Target, an integrase from Rhodanobacteraceae: MTLRKPHSGKYLRPASEIALQSEQRLHKSLVRIGNDAAHYLRCFRTAHGRQLALNRVNAGIYVWTEAVWEHAPNRFQTMRKKRYTEHQPRIATLEANAARLYKGNPADYWCFPTLGDLDAFTDWYKAL
Starting binder, a nanobody numbered straight along the chain: QVKLQESGGGLVQPGESLTLSCAVSVRISSLSNVGWYRQAPGKQREMVASIQSDGRKDYLDSVKGRFTVSRDNTKNTVKLQMNSLKPEDTAIYYCNAFRDGIGRDSDYWGQGTQVTVSS

Structure prediction before any mutation:
């Protein structure tokens, strides 16, 4: 009989294939920050210090950023899943790995339909 | 875990209106975002309209001013009022719910309802 803990999924979810591809793209474009032991996240900063965190375990391209409000080009506005006010809870791992994205700060959460959308967004975001 | 059932699609003439409805199996107040996406044949699925838990709404530019998304927390329904319909609005419309949680994010999708605007 195998150990039951791996079957529950409560200890670790594997990274999705699309998240791994997204991670590779972000590594080429942004500065890696945070702890690699943080299984659910991979975090980055722009040269100007703005932070971005990739959700590694969702089946899709899901990314937290600092709040960009209406400054984001219209093509990306429909890709925003949620705007966090500074008081709204979010994944606790952000505190240690990308603190500007954690509670106490407003943030945006995105789902990009394609890797091309991620690339275009990243090019815009890093210029801020 | 979250079930979504769309209704209200159909065939209409340009300029006419339709109301889409989505029955949600959990309290809508427990969801971070609810909304509508659409997909035309050969095209990528795109967000049409959404409502965040705090009531903020977002719309695709091409439908802004014509479409209105709303929710009824008592009836556990999400609606999309579509006015001044155009042939380019023809698509399968999907209800979507997003539940944010500690260490988890989940999107839930309905089966879709067809909207056809005759050309």
């Amino acid at each position: 009989m195998t150990l039951r803990k791996p079957h529950s999924g409560k200890y670790l979810r594997p990274a999705s294939e699309i998240a791994l591809q997204s991670e590779q793209r972000l590594h080429k474009s942004l500065v890696r920050i945070g702890n690699d032991a943080a299984h659910y996240l991979r975090c980055f900063r722009t040269a100007h210090g703005r932070q971005l965190a990739l959700n590694r375990v969702n089946a899709g391209i899901y990314v937290w950023t600092e709040a960009v409000w209406e400054h984001a080009p219209n093509r990306f506005q429909t890709m925003r899943k949620k705007r966090y006010t500074e008081h709204q809870p979010r994944i606790a791992t952000l505190e240690a790995n990308a603190a500007r994205l954690y509670k106490g700060n407003p943030a945006d959460y995105w789902c990009f339909p394609t890797l091309g959308d991620l690339d275009a967004f990243t090019d815009w975001y890093k210029a801020l | 875990q979250v079930k979504l059932q769309e209704s209200g699609g159909g065939l209409v003439q340009p300029g006419e209106s339709l109301t889409l409805s989505c029955a949600v199996s959990v309290r809508i107040s427990s969801l971070s975002n609810v909304g509508w996406y659409r997909q035309a044949p050969g095209k990528q699925r795109e967000m049409v309209a959404s409502i965040q838990s705090d009531g903020r709404k977002d719309y695709l530019d091409s439908v802004k001013g014509r479409f209105t998304v709303s929710r009824d927390n008592t009836k556990n329904t999400v609606k999309l009022q579509m006015n001044s319909l155009k042939p380019e609005d023809t698509a399968i419309y999907y209800c979507n719910a997003f539940r944010d949680g500690i260490g988890r994010d989940s999107d839930y999708w309905g089966q879709g309802t067809q909207v056809t605007v005759s050309s």

Every structure and every effect on binding described here comes from computation, not from an experiment.

## Asp107 to His

Q: Asp107 sits late in the binder's CDR3. In the starting design, the first incumbent, it hydrogen-bonds to the target's Tyr62, rests against that ring, and forms a salt bridge with the target's Lys81. Would p.Asp107His help or hurt the interaction with the target?

A: Hurt, by prediction, so the incumbent stays. The model finds no placement for His107 that it trusts, so there are no new contacts to read. A likely reason is the lost negative charge: histidine is at best neutral or positive, and neither form can pair with a lysine as aspartate does.

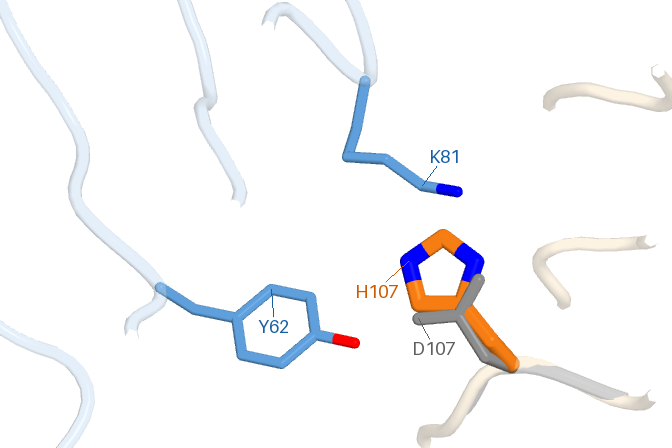
Close-up of p.Asp107His laid onto the earlier pose, with the old side chain in gray, the new one in orange, and the target's Tyr62 and Lys81 in blue. Only one of the repeated predictions is pictured each time, with dashes for its possible hydrogen bonds; the text goes by what most predictions agree on, which may be fewer bonds.

## Asp100 to Phe

Q: Asp100, in the middle of CDR3, forms a salt bridge with the target's Lys82 and both hydrogen-bonds to and touches the target's Tyr84. Is p.Asp100Phe expected to be affinity-enhancing or affinity-reducing?

A: Expected to be reducing, and the incumbent is unchanged. Phe100 has no reliable modelled position. Phenylalanine is large and aromatic, which might seem to suit a tyrosine neighbor, but it carries no charge to answer Lys82, and that is probably what costs it.

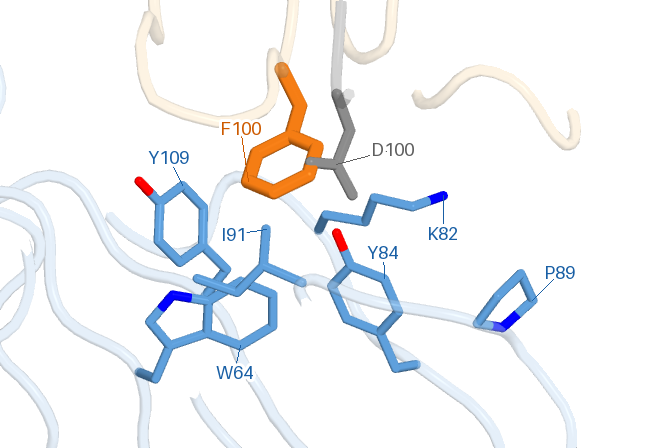
Close-up of p.Asp100Phe, with the target's Trp64, Lys82, Tyr84, Pro89, Ile91 and Tyr109 drawn.

## Asp107 to Val

Q: Back at the end of CDR3, Asp107 still holds the target's Tyr62 by a hydrogen bond and Lys81 by a salt bridge. What's p.Asp107Val likely to do to binding?

A: Likely diminish it, according to the model. The incumbent stays. Once more the new side chain cannot be placed with confidence. Valine is nonpolar, so it can offer neither the charge nor the hydrogen bond that aspartate supplies, which is the likely reason.

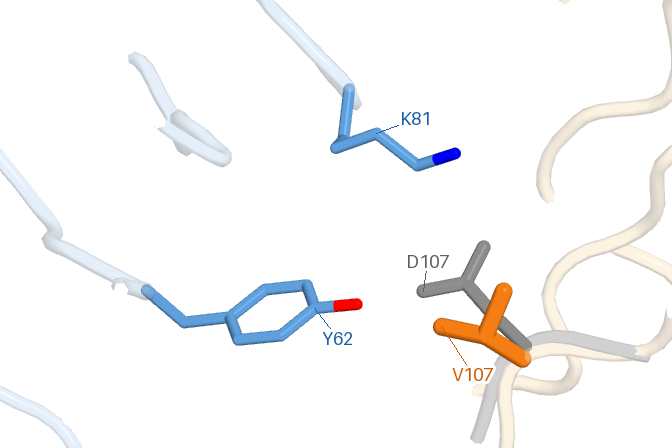
Close-up of p.Asp107Val laid onto the earlier pose, with the target's Tyr62 and Lys81 drawn.

## Asp58 to Asn

Q: Asp58 lies in the binder's CDR2 and makes no lasting contact with the target in the incumbent. Would p.Asp58Asn, which removes a charge while barely changing size, help or hurt the interaction with the target?

A: Hurt, the prediction says, and the incumbent holds. Asn58 gets no dependable placement. Since Asp58 has no steady partner to lose, the contacts do not explain this result.

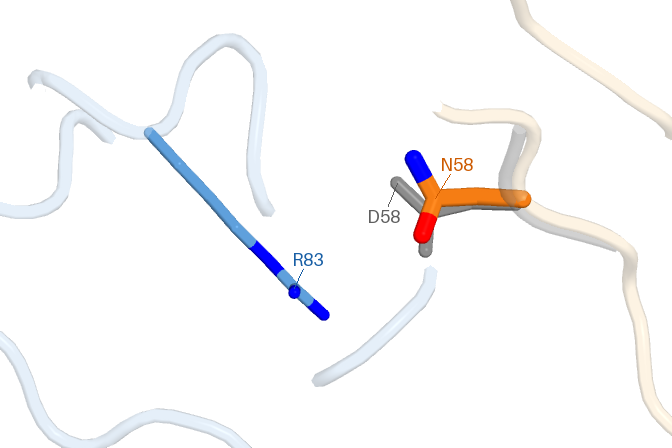
Close-up of p.Asp58Asn laid onto the earlier pose, with the target's Arg83 drawn.

## Ser32 to Asp

Q: Ser32, in the binder's CDR1, hydrogen-bonds to the target's Lys82 and lies against it. Is p.Ser32Asp expected to be affinity-enhancing or affinity-reducing?

A: Expected to be enhancing. This candidate becomes the incumbent, so Asp32 is carried forward. Asp32 stays against Lys82 and now forms a salt bridge with it, while the binder's Asp61 gains a hydrogen bond to the target's Gln77. The probable reason is charge: an acid suits a lysine better than a neutral hydroxyl does.

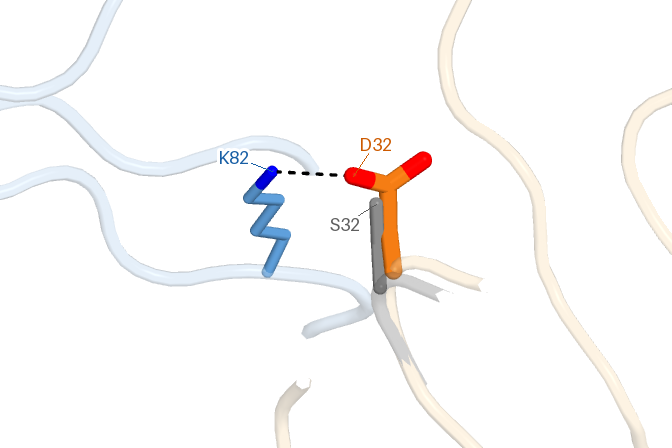
Close-up of p.Ser32Asp beside the target's Lys82.

## Gly103 to Ile

Q: Gly103, in CDR3, has no side chain to offer, but its backbone hydrogen-bonds to the target's Asn58. What's p.Gly103Ile likely to do to binding?

A: Likely nothing; it is predicted to rank about level with the incumbent, which stays. The binder shifts on the target, and the backbone of Ile103 now hydrogen-bonds to Arg13 instead. Arg56 of the binder gains a salt bridge with the target's Glu70, but Asp58 loses one with Arg80, and Gln52 and Asp61 each lose a hydrogen bond. Gains and losses may roughly cancel.

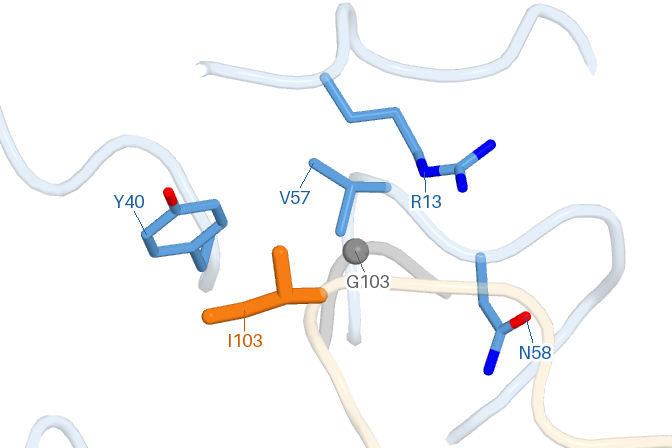
Close-up of p.Gly103Ile, with the target's Arg13, Tyr40, Val57 and Asn58 drawn.

## Phe98 to Leu

Q: Phe98, in CDR3, lies against the target's Lys81 and Tyr109. Would p.Phe98Leu, which keeps the side chain greasy but removes the ring, help or hurt the interaction with the target?

A: Hurt, in the model's estimate, and the incumbent remains. Leu98 has no trustworthy position. Leucine is smaller and not aromatic, so it is probably a poorer match for Tyr109 and the length of Lys81.

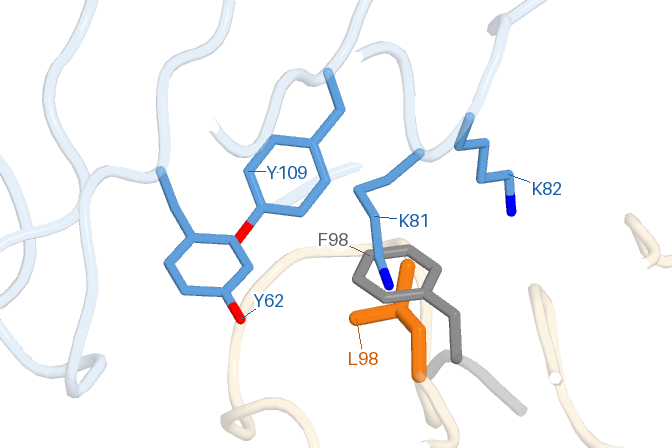
Close-up of p.Phe98Leu, with the target's Tyr62, Lys81, Lys82 and Tyr109 drawn.

## Asn33 to Gln

Q: Asn33, next to Asp32 in CDR1, uses its side chain to hydrogen-bond to the backbone of the target's Lys81. Is p.Asn33Gln, the same amide on a longer arm, expected to be affinity-enhancing or affinity-reducing?

A: Expected to be enhancing, so Gln33 joins the incumbent. Its side chain now hydrogen-bonds to the backbone of Arg80 and to Lys81 itself, and also rests against Lys81. The extra length is the likely reason. The binder shifts too: Ile102 leaves the target's Tyr40 for Pro89 and Arg90, and Asp58 meets Gln77, while Gln52 and Asp61 each give up a hydrogen bond.

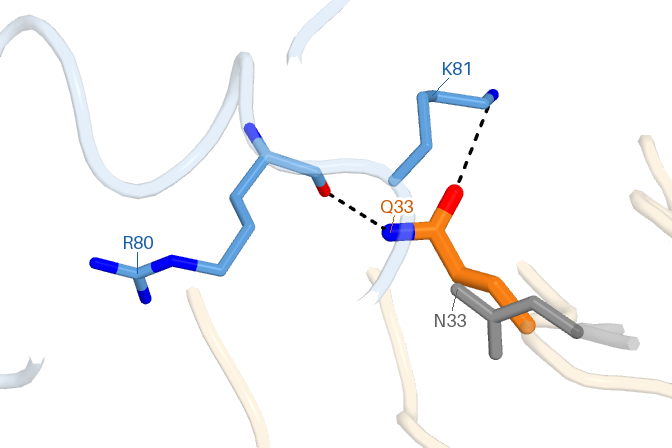
Close-up of p.Asn33Gln, with the target's Arg80 and Lys81 drawn.

## Ser106 to Gly

Q: Ser106, near the end of CDR3, makes no steady contact with the target. What's p.Ser106Gly likely to do to binding?

A: Likely enhance it, and Gly106 enters the incumbent. Gly106 touches nothing on the target either; the changes are in its neighbors. The backbones of Gly103 and Asp105 gain hydrogen bonds to the target's Asn55 and Asn58, and Ile102 trades Pro89 for Ile91, but Asp105 gives up its contacts with Tyr109. Glycine is more flexible than serine, which may let the loop resettle, though the contacts do not prove it.

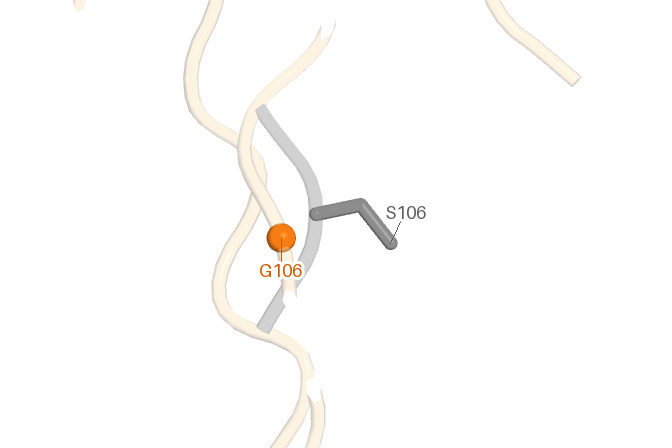
Close-up of p.Ser106Gly, where no target residue is close enough to be drawn.

## Asp107 to Val, again

Q: The incumbent has changed, and Asp107 still hydrogen-bonds to the target's Tyr62 and pairs with Lys81. Would p.Asp107Val help or hurt the interaction with the target in this new setting?

A: Hurt, and by a wide margin, the model predicts. The incumbent stays. Val107 again has no believable placement. The earlier inference still fits: a nonpolar side chain cannot replace an acid facing a lysine.

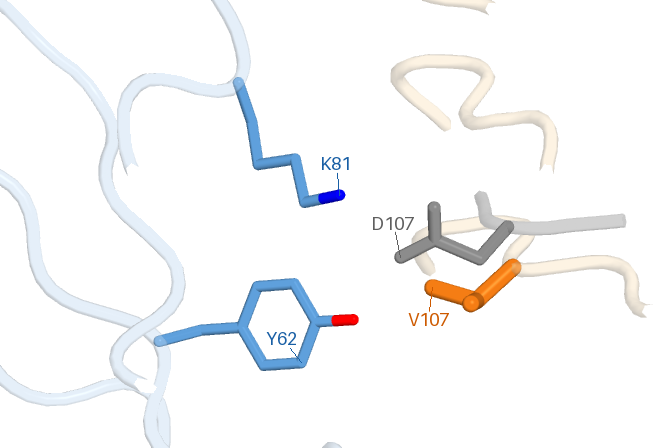
Close-up of p.Asp107Val in the later design, with the target's Tyr62 and Lys81 drawn.

## Lys57 to Thr

Q: Lys57, in CDR2, has no steady contact with the target. Is p.Lys57Thr expected to be affinity-enhancing or affinity-reducing?

A: Expected to be neither, and the incumbent is kept. Thr57 makes no steady contact either, so a near-level result is unsurprising: a side chain away from the interface has little to give or lose there.

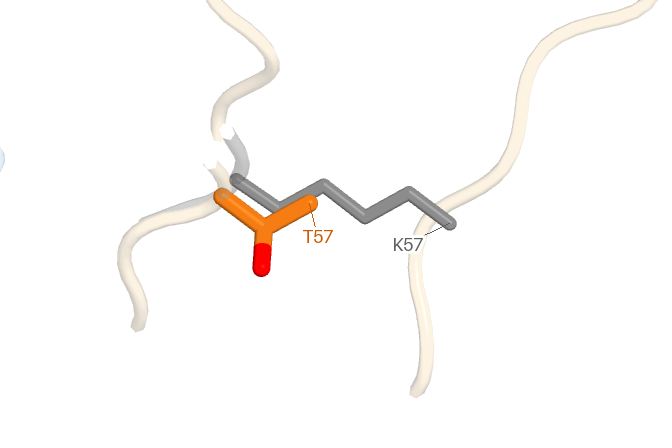
Close-up of p.Lys57Thr, where no target residue is close enough to be drawn.

## Asp58 to Lys

Q: In the present incumbent Asp58 does have a partner, a salt bridge with the target's Arg80. What's p.Asp58Lys, a full reversal of charge, likely to do to binding?

A: Likely nothing much, by prediction, and the incumbent stays. Lys58 finds a different partner, forming a salt bridge with the target's Glu70 and lying against Gln77, but it also comes near the like-charged Arg83. One salt bridge replacing another may explain the near tie.

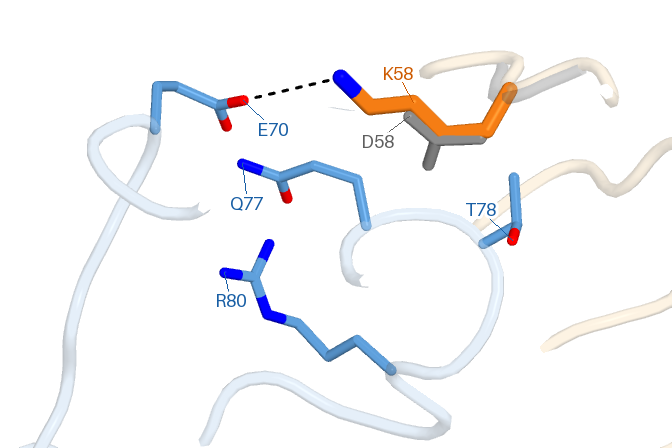
Close-up of p.Asp58Lys, with the target's Glu70, Gln77, Thr78 and Arg80 drawn.

## Asp105 to Gln

Q: Asp105, in CDR3, touches the target through its backbone, which hydrogen-bonds to Asn58. Would p.Asp105Gln help or hurt the interaction with the target?

A: Hurt, by prediction, and the incumbent holds. Yet Gln105 looks busy: it hydrogen-bonds to the target's Asn55, Tyr84 and Tyr109 and rests against Tyr109. Gly103 loses its backbone hydrogen bond to Asn55, but the contacts as a whole do not account for the result. A longer list of contacts is no guarantee of a better prediction.

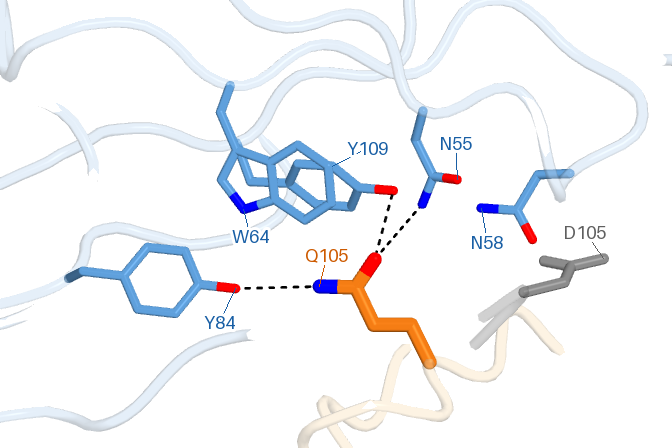
Close-up of p.Asp105Gln with the old binder laid onto the new pose, and the target's Asn55, Asn58, Trp64, Tyr84 and Tyr109 drawn.

## Asp100 to Pro

Q: Asp100 keeps its salt bridge with the target's Lys82 and its hydrogen bond to Tyr84. Is p.Asp100Pro expected to be affinity-enhancing or affinity-reducing?

A: Expected to be strongly reducing, so the incumbent remains. Pro100 cannot be placed with any assurance. Like phenylalanine before it, proline has no charge for Lys82, and that shared lack is the simplest likely reason.

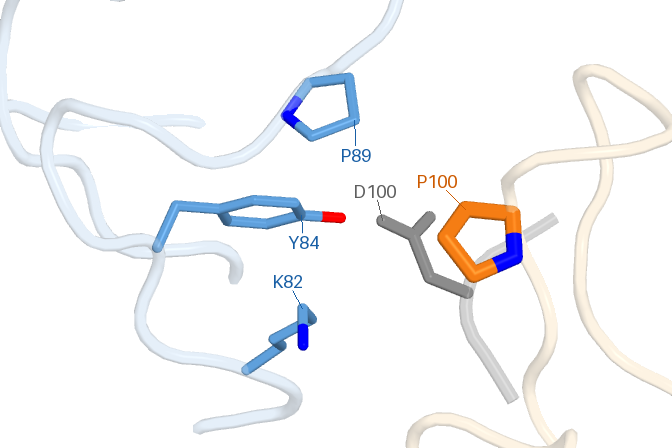
Close-up of p.Asp100Pro, with the target's Lys82, Tyr84 and Pro89 drawn.

## Gln33 to Glu

Q: Gln33 hydrogen-bonds to the target's Lys81 and to the backbone of Arg80. What's p.Gln33Glu, nearly the same shape with a negative charge, likely to do to binding?

A: Likely diminish it greatly, in the model's view, and the incumbent stays. Glu33 has no dependable position. An acid near a lysine might sound promising, so simple charge attraction does not explain this outcome, and nor do the contacts.

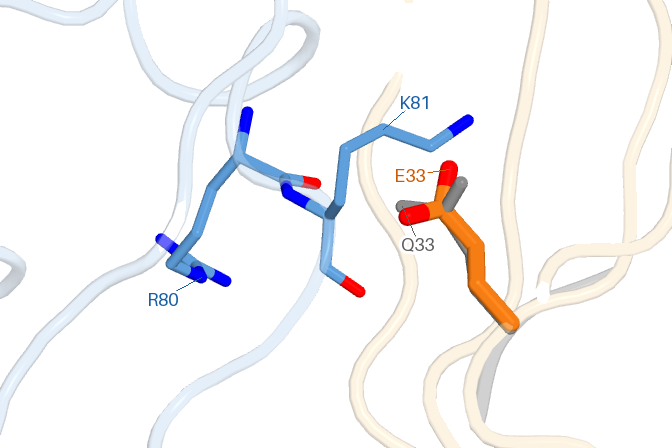
Close-up of p.Gln33Glu laid onto the earlier pose, with the target's Arg80 and Lys81 drawn.

## Arg56 to Ser

Q: Arg56, in CDR2, lies against the target's Trp69 but is also close to two residues of its own charge, Arg80 and Arg83. Would p.Arg56Ser help or hurt the interaction with the target?

A: Help, the model predicts, and Ser56 is carried forward. Ser56 makes no steady contact at all, so the gain probably comes from removing a positive charge that faced two others. Nearby, Ile102 swaps Ile91 for Pro89, and Gly103 loses its hydrogen bond to Asn55.

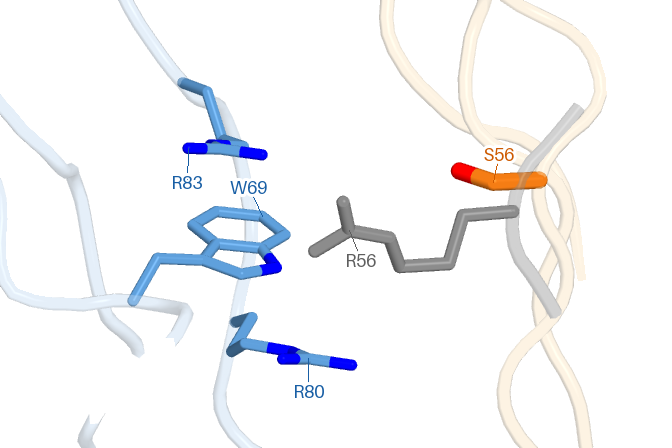
Close-up of p.Arg56Ser, with the target's Trp69, Arg80 and Arg83 drawn.

## Asp58 to Lys, Ile102 to Tyr, Asp105 to Asn

Q: Three residues change together. Asp58 pairs with the target's Arg80, Ile102 lies against Pro89 and Arg90, and Asp105 rests on Asn58. Is p.Asp58Lys/p.Ile102Tyr/p.Asp105Asn expected to be affinity-enhancing or affinity-reducing?

A: Expected to be enhancing, and all three enter the incumbent. Lys58 forms a salt bridge with Glu70 and hydrogen-bonds to Gln77. Tyr102 covers Pro89, Arg90 and Ile91, plausibly because it is larger and aromatic. Asn105 makes only slight contact with Asn58 and Tyr62. Gly103 regains its bond to Asn55, while Gln52 loses touch with Trp69. Since the three arrive together, none can claim the gain.

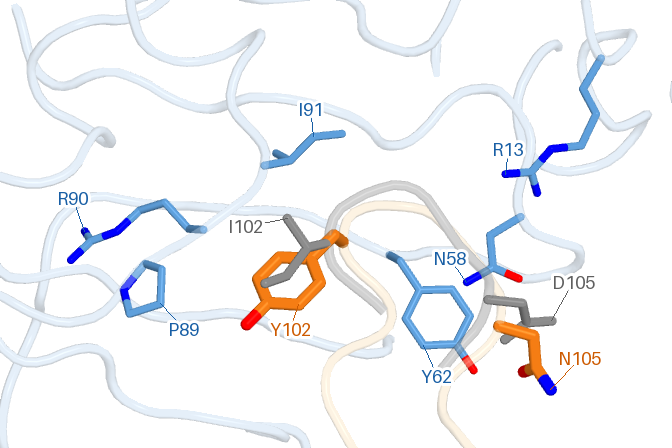
Close-up of p.Ile102Tyr/p.Asp105Asn, with the target's Arg13, Asn58, Tyr62, Pro89, Arg90 and Ile91 drawn.

## The overall best

This last incumbent is the best design overall, predicted to bind far better than the start. It carries Asp32, Gln33, Ser56, Lys58, Tyr102, Asn105 and Gly106.

Best design: QVKLQESGGGLVQPGESLTLSCAVSVRISSLDQVGWYRQAPGKQREMVASIQSDGSKKYLDSVKGRFTVSRDNTKNTVKLQMNSLKPEDTAIYYCNAFRDGYGRNGDYWGQGTQVTVSS

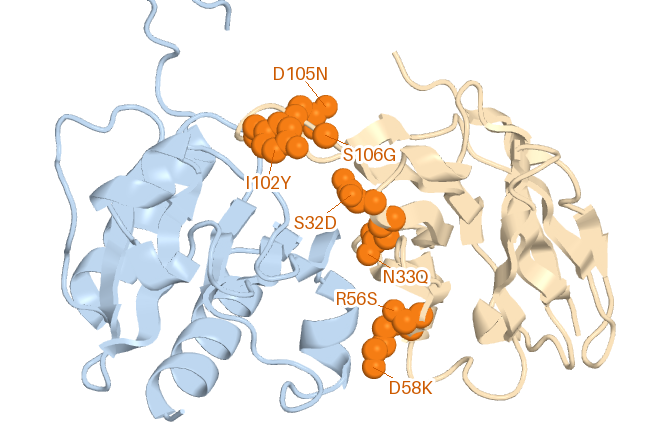
The whole final complex, with the target in pale blue, the binder in pale orange, and the side chains that differ from the start as orange spheres.

## What this target wants from a binder

The target presents a basic patch, and the predictions favor meeting it with well-placed acids. Keep aspartate at 100 for Lys82 and Tyr84, and at 107 for Lys81 and Tyr62; every replacement tried at either position is predicted to hurt. Aspartate at 32 adds a second partner for Lys82. Acids are not welcome everywhere, though: position 33 favors the long, neutral glutamine over asparagine, and glutamate there fares far worse.

Position 98 favors an aromatic ring against Lys81 and Tyr109, at least over leucine. Position 102 suits a side chain that can cover Pro89, Arg90 and Ile91; tyrosine does so in the best design, but its own share of the gain is unknown.

In CDR2, avoid arginine at 56, near Arg80 and Arg83. Lysine at 58 can reach Glu70, but alone it was neutral in an earlier incumbent, and asparagine there looked worse in the starting design. At 105, glutamine is disfavored, while asparagine is known only from the combination. Glycine at 106 is favored for reasons the contacts leave open, and the single changes tried at 57 and 103 made little difference.